Nanobody substitutions against a YbjN domain-containing protein

A phenylalanine on a strand, lying close to the face of a helix, is the landmark of the site studied here on the YbjN domain-containing protein from Coprothermobacter. All structures and outcomes described come from computation, and none has been measured at the bench.

The target sequence, which may be one domain of the protein, is: MVTPGIINEYLRILNLQFQFNGFQWDIPFHQDNVEINLVLTLSRDFLRFEVPLMAEEKVSSELLNQLFEMNYRIAMAKFAMADDGMVRLVCDFPTVNMSFEEFQVSMQIVVSAAFDFIPQIRAIKAKPIGFEIPKNPKNQIM

The starting binder, a nanobody, is: DVQLVESGGGLVQPGGSLRLSCAASESIRSILFLAWYRQGPGEQRELVAVININGGETYADSVKGRFTISRDNAKNMVYLLMSNLRPEDTAVYYCNRLLSGPWGQGTQVTVSS

Co-folded model of the target and the binder:
């Protein structure tokens, strides 16, 4: 059974700083000039890994189509428009028999995809018409 | 796929030092966790050190204070600096993305008295 204590232990093994508010963990990551926040939410049946990316009102119809296409190519994770008006990158992993390896692999998938995706979003916004997202995000998600 | 190739192993006396290198075929900038493992004769492979994307380091108790992991994202390199080596550090050393495989050939470190 996965508990908050088990999640805290996994994060300590990875030497990751976090804040836990009794419901969610907030885990900051940074690379170069990009910062993201990984949010973990533990439920009975799933651990949700998510990275907030951008407000949905800033998402053009063309970007929506490209995000939908990327969902086919990214293993285990998906772009989604959340109820709070944010576009997020999300992975839900079952808690039944979740190991440390499965926990950190799920984290790697979501966070690496977020870091690969953010520069592509910036490039699309700077060139508002006719540009395609690269076919293969670099970070071995599949 | 990122290919990771280990090098820098060799024969060293107890108390000596070695620096292992791990060359990546592609950018490592977005890789969250890079790790060194080792496998001694007749033993199971064990995790030795981890470095995360934020620069945080974790070490097995048996090597803490003696080994230092580092990453150079510009050169696509991961390093393991080993000092004050002991005969029990003798093993094949492997670099990986904190996954259960696939494994490269590794690099042999032999500490002989």
């Amino acid at each position: 059974m996965v508990t908050p204590g088990i999640i805290n232990e996994y994060l300590r093994i990875l030497n990751l700083q976090f804040q836990f508010n009794g419901f969610q963990w907030d885990i900051p990551f940074h690379q170069d000039n990009v910062e993201i926040n990984l949010v973990l939410t533990l439920s009975r049946d799933f651990l949700r890994f998510e990275v907030p990316l951008m407000a949905e009102e800033k998402v053009s119809s063309e970007l929506l189509n490209q995000l939908f296409e990327m969902n086919y190519r990214i293993a285990m994770a998906k772009f989604a428009m959340a109820d709070d008006g944010m576009v997020r990158l999300v992975c839900d992993f079952p808690t039944v028999n979740m190991s440390f390896e499965e926990f950190q692999v799920s984290m790697q998938i979501v966070v690496s995809a977020a870091f690969d995706f953010i520069p592509q979003i910036r490039a699309i916004k700077a060139k508002p018409i006719g540009f395609e997202i690269p076919k293969n995000p670099k970070n071995q998600i599949m | 796929d990122v290919q990771l190739v280990e090098s820098g192993g060799g024969l060293v006396q107890p108390g000596g030092s070695l620096r292992l290198s791990c060359a990546a075929s592609e950018s490592i900038r977005s890789i969250l966790f890079l790790a060194w493992y080792r496998q001694g004769p007749g033993e199971q492979r064990e995790l030795v050190a981890v470095i995360n994307i934020n620069g945080g380091e974790t070490y097995a108790d048996s090597v803490k204070g003696r080994f230092t992991i580092s990453r150079d994202n510009a050169k696509n390199m991961v390093y393991l600096l080993m000092s004050n080596l002991r005969p029990e550090d003798t093993a094949v050393y492997y670099c990986n993305r904190l996954l259960s495989g696939p494994w490269g050939q590794g690099t042999q470190v032999t500490v002989s008295s």

Residues are numbered sequentially along each chain, not by an antibody scheme. The landmark is the target's Phe29, and the binder addresses the surface around it with all three of its CDR loops. Each mutant is built on the running best, initially the starting design, and compared with it.

Lysine in place of the binder's Leu32, in CDR1, is predicted to weaken binding greatly. The leucine rests against the target's Phe29, Met107, Gln108 and Val111, a largely nonpolar patch where strand meets helix. The mutant yields no reliable pose, so its contacts are unknown, but burying a charge here would plausibly be costly.

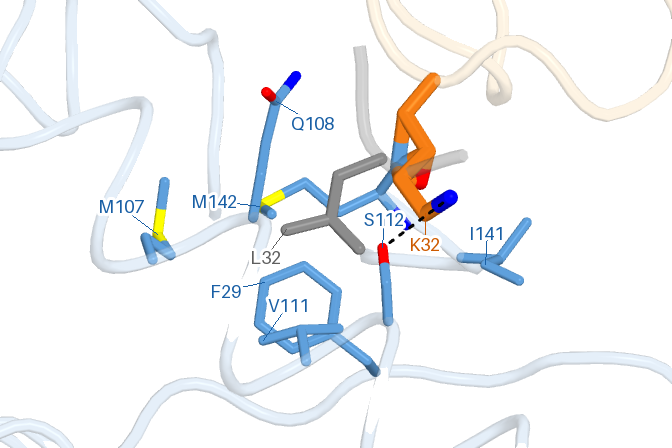
Lysine in place of Leu32 near the target's Phe29, Met107, Gln108 and Val111, with the old side chain gray, the new one orange and target residues blue. Throughout, dashed lines are the polar contacts of just the one model drawn; the discussion ignores those that don't recur across predictions.

With aspartate in place of Asn52, in CDR2, predicted binding falls sharply. The asparagine hydrogen-bonds to the backbone of the target's Leu14 and Asn15 and lies against Leu16, whereas the mutant cannot be placed with confidence. Aspartate keeps the shape but exchanges a hydrogen-bond donor for a negative charge, which probably suits this backbone poorly.

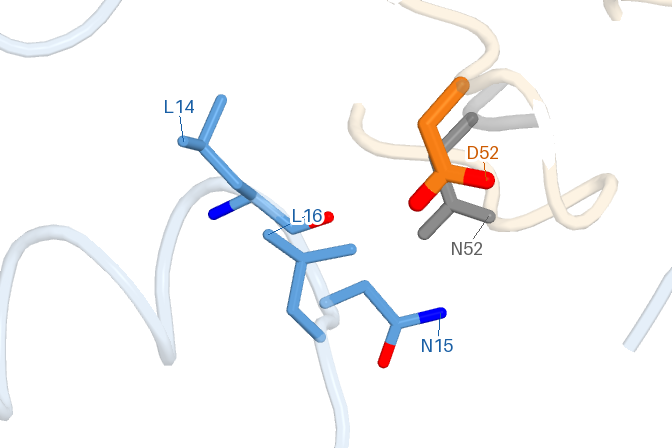
Aspartate in place of Asn52, beside the target's Leu14, Asn15 and Leu16.

Methionine in place of the same Asn52 is also predicted to weaken binding severely, and again no dependable pose emerges. Methionine could in principle lie against the target's Leu16, but it is longer and has no amide to offer the backbone. Together the two mutants suggest a need for a compact, neutral hydrogen-bonding group.

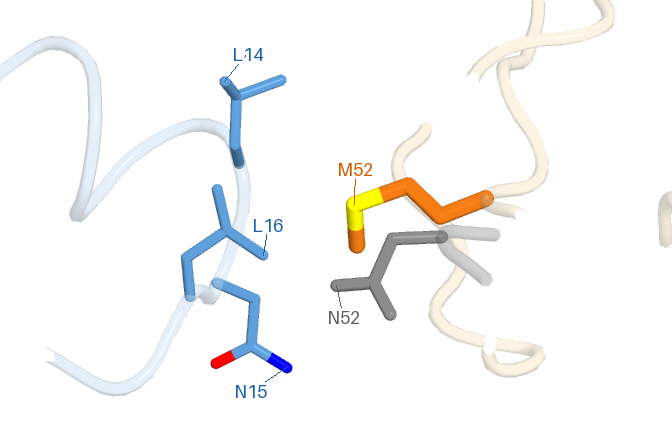
Methionine in place of Asn52, with the target's Leu14, Asn15 and Leu16.

Glutamine in place of Arg29, in CDR1, is predicted to weaken binding. The arginine forms a salt bridge with Asp32 in a target loop, while the glutamine only leans on the neighbouring Gln31. The lost charge pairing is the likely cause.

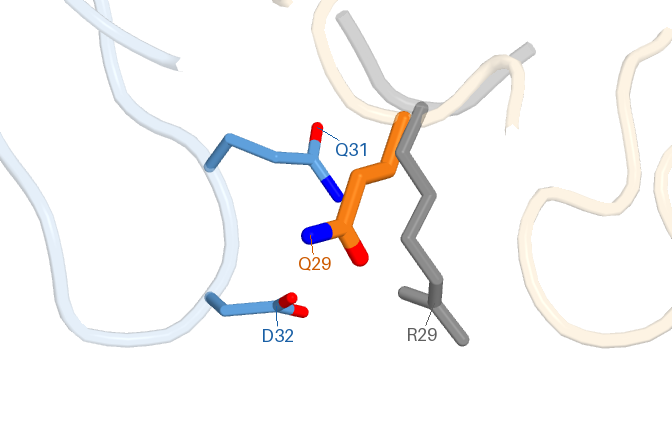
Glutamine in place of Arg29, near the target's Gln31 and Asp32.

Putting leucine in place of Phe33, also in CDR1, brings a large loss in predicted binding. The ring spans the target's Leu14, Leu16 and Met107, and of these the leucine reaches only Leu14. The binder's Leu32 also loses its contact with the target's Val111, and Leu98 no longer nestles against the target's Gln104. The smaller side chain seems to underfill a hydrophobic hollow and unsettle the surrounding fit.

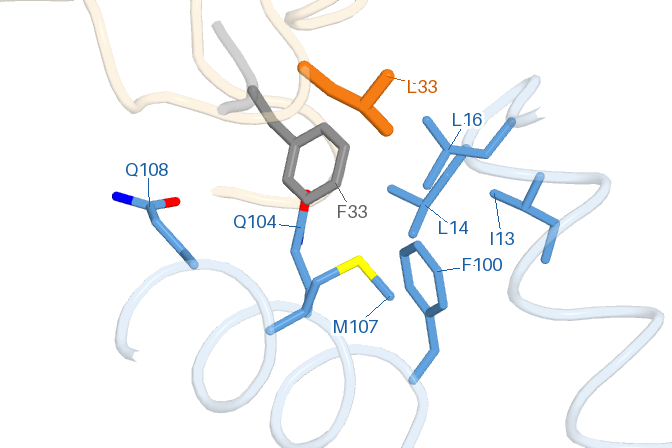
Leucine in place of Phe33, among the target's Leu14, Leu16 and Met107.

Isoleucine in place of Leu99, in CDR3, leaves predicted binding essentially unchanged. The leucine grazes the target's Glu101 and Gln104, and the isoleucine similarly grazes Gln104 and Val105. The binder's Phe33 gains contact with Gln104, to no evident benefit. Neither isomer engages this helix much, and the starting design remains the running best.

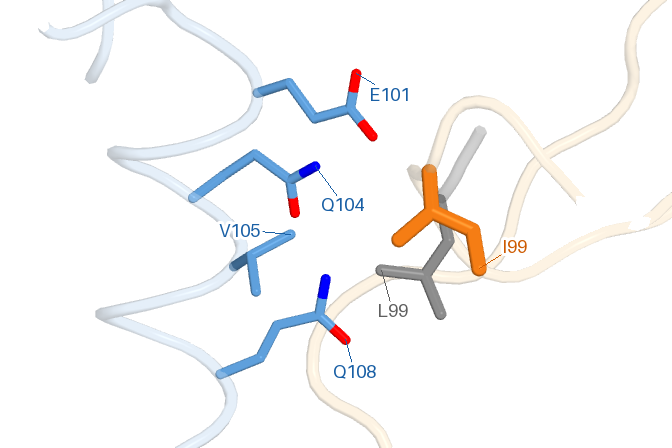
Isoleucine in place of Leu99, near the target's Glu101, Gln104 and Val105.

Phenylalanine in place of Leu32 is predicted to weaken binding markedly. The leucine's fit among the target's Phe29, Met107, Gln108 and Val111 gives way to a complex that cannot be modelled reliably. Hydrophobic character alone is apparently insufficient, and the rigid ring may be too bulky for the space.

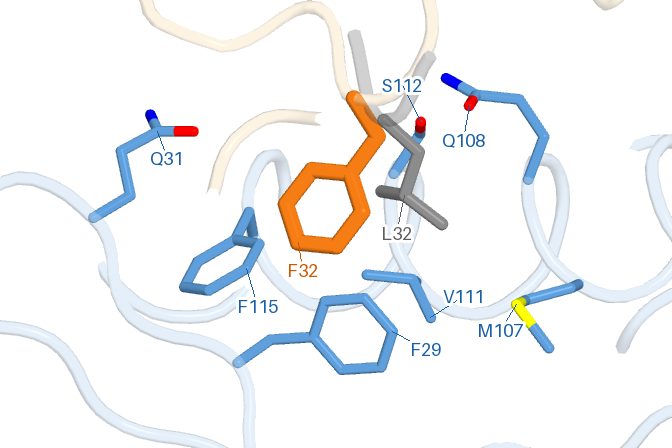
Phenylalanine in place of Leu32, amid the target's Phe29, Met107, Gln108 and Val111.

For glycine in place of Asn54, in CDR2, the prediction is much weaker binding. The asparagine hydrogen-bonds to the backbone of the target's Pro28 and His30, bonds to His30 itself, and sits against Phe29 and His30. The mutant has no trustworthy pose. Removing the side chain presumably releases the hold on this strand, and glycine may also loosen the binder's loop.

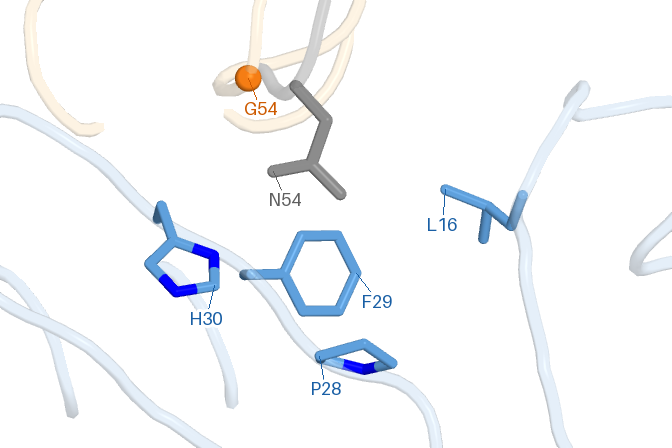
Glycine in place of Asn54, beside the target's Pro28, Phe29 and His30.

Phenylalanine in place of Leu99 is predicted to strengthen binding. Where leucine only brushes the target's Glu101 and Gln104, the ring settles against both and against Phe100. Fuller contact with this end of the helix may account for the gain. The mutant becomes the running best, and Phe99 is carried forward.

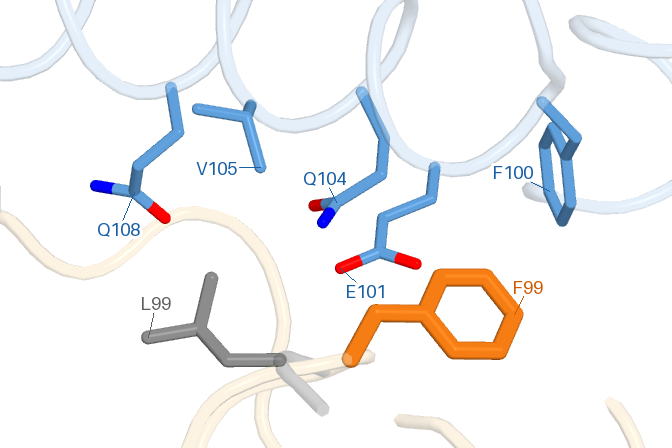
Phenylalanine in place of Leu99, with the target's Phe100, Glu101 and Gln104.

Arginine in place of Ser30, in CDR1, is predicted to strengthen binding further. The serine touches the target's Ser112 and hydrogen-bonds to Asp116, with backbone bonds to Gln108 and Ser112. Arginine gives up Ser112 but keeps the bond to Gln108, forms a salt bridge with Asp116, lies along Phe115, and hydrogen-bonds to Gln31 and the Phe115 backbone. Elsewhere, the binder's Thr58 gains contact with the target's Ile13, while Ile53 draws away from Phe115 and Leu98 fits less closely against Gln104. A long, positive side chain appears well matched to an acid beside an aromatic ring. The running best now carries both Arg30 and Phe99.

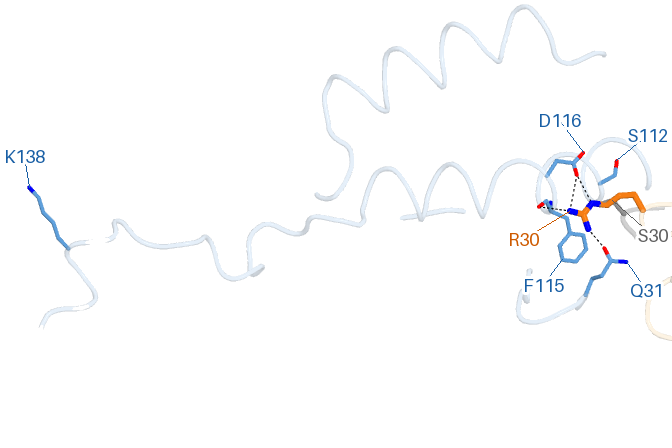
Arginine in place of Ser30, near the target's Gln31, Ser112, Phe115 and Asp116.

With tyrosine in place of Gly56, in CDR2, binding is predicted to weaken. The glycine scarcely meets the target's Asn15, whereas the tyrosine lies against it. The binder's Arg30 also fits more closely against the target's Asp116, and Ile53 regains Phe115. These added contacts do not explain the loss; the loop may need a backbone conformation that glycine adopts more easily.

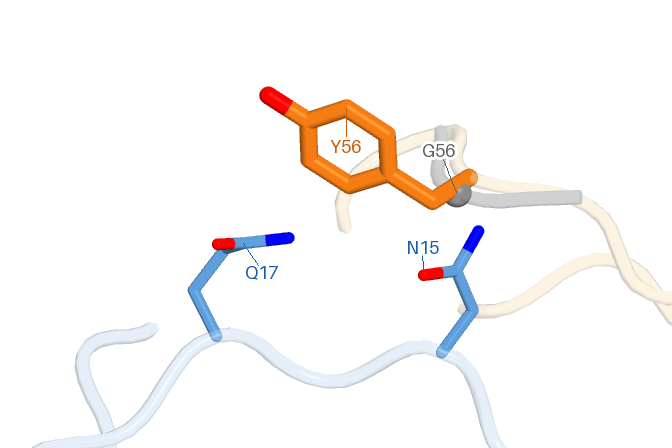
Tyrosine in place of Gly56, near the target's Asn15 and Gln17.

Leucine in place of the binder's nearby Thr58 is predicted to weaken binding substantially. Both residues touch the target's Ile13, but only threonine hydrogen-bonds to its backbone. This points to the hydroxyl as the valuable feature, for which a larger nonpolar side chain does not compensate.

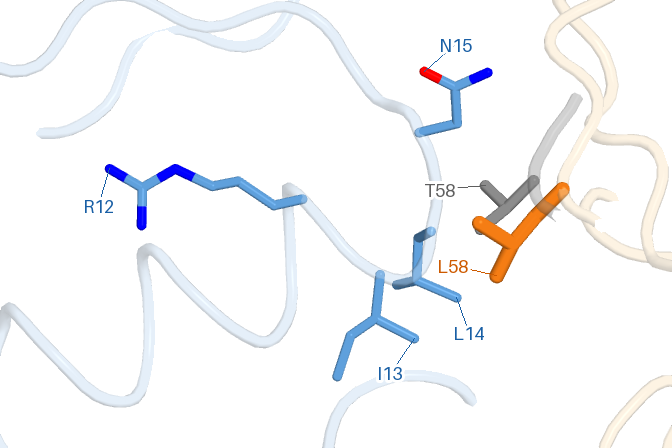
Leucine in place of Thr58, beside the target's Arg12, Ile13 and Leu14.

Aspartate in place of Leu32 causes a steep drop in predicted binding. In the running best, the leucine still occupies the patch formed by the target's Phe29, Met107, Gln108 and Val111, and its backbone hydrogen-bonds to Gln108. No credible pose is found for the mutant. A carboxylate would have to shed its water here with little in return.

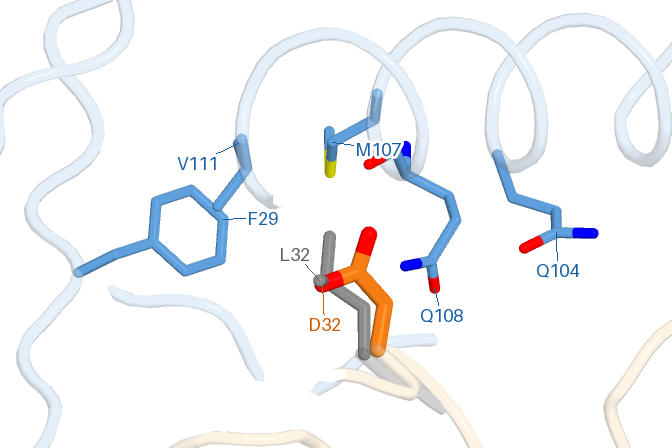
Aspartate in place of Leu32, laid onto the running best's pose near the target's Phe29, Met107, Gln108 and Val111.

Asparagine in place of Leu32 is likewise predicted to weaken binding greatly, leaving no secure pose from which to read contacts. It is uncharged and branched much like leucine, so charge and bulk cannot be the only difficulties at this position. The patch around the target's Phe29 and Val111 seems to need both a nonpolar surface and the shape of leucine.

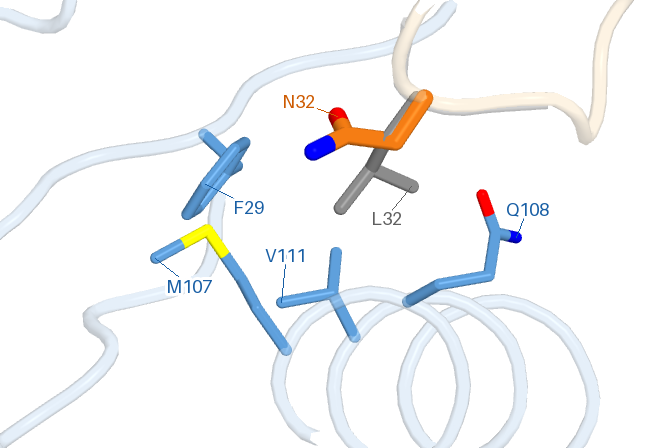
Asparagine in place of Leu32, laid onto the running best's pose near the target's Phe29, Met107, Gln108 and Val111.

Glutamate in place of Phe99 makes little difference to predicted binding. The ring's contacts with the target's Phe100, Glu101 and Gln104 are exchanged for contacts with Glu101 and Val105, bringing like charges close together at Glu101. Meanwhile the binder's Leu98 settles against the target's Phe100 and Gln104, which may offset both the repulsion and the lost ring. An aromatic residue therefore seems dispensable if this end of the helix stays covered. The running best keeps Phe99.

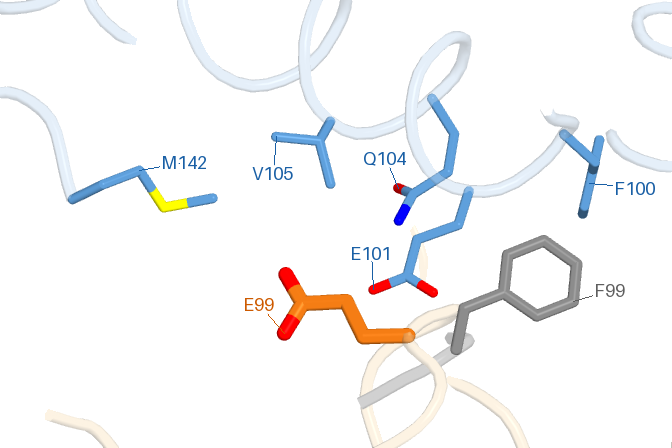
Glutamate in place of Phe99, near the target's Phe100, Glu101, Gln104 and Val105.

The best design overall has arginine in place of Ser30 and phenylalanine in place of Leu99. Its interface is modelled with confidence, and it is predicted to bind far more strongly than the starting design.

Its sequence is: DVQLVESGGGLVQPGGSLRLSCAASESIRRILFLAWYRQGPGEQRELVAVININGGETYADSVKGRFTISRDNAKNMVYLLMSNLRPEDTAVYYCNRLFSGPWGQGTQVTVSS

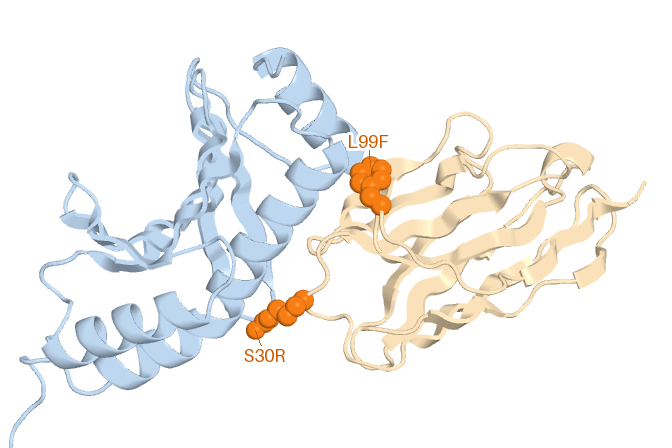
The whole final complex, with the target pale blue, the binder pale orange and the substituted Arg30 and Phe99 side chains as orange spheres.

Against this target, the predictions favor a closely fitted hydrophobic centre, with the binder's Leu32 against the target's Phe29, Met107 and Val111, and the ring of Phe33 across Leu14, Leu16 and Met107. Beside it they favor small, neutral groups that hydrogen-bond to the target's backbone, supplied by the binder's Asn52, Asn54 and Thr58. Arginines at binder positions 29 and 30 suit the target's Asp32 and Asp116. Position 99 is more permissive, with phenylalanine preferred to leucine and glutamate faring about as well as phenylalanine.

The predictions argue against charged, polar or aromatic replacements at binder position 32, a smaller side chain at 33, and loss of the positive charge at 29. They also disfavor removing the hydrogen-bonding groups at 52, 54 and 58, or replacing Gly56 with a bulky residue, even when doing so adds contact.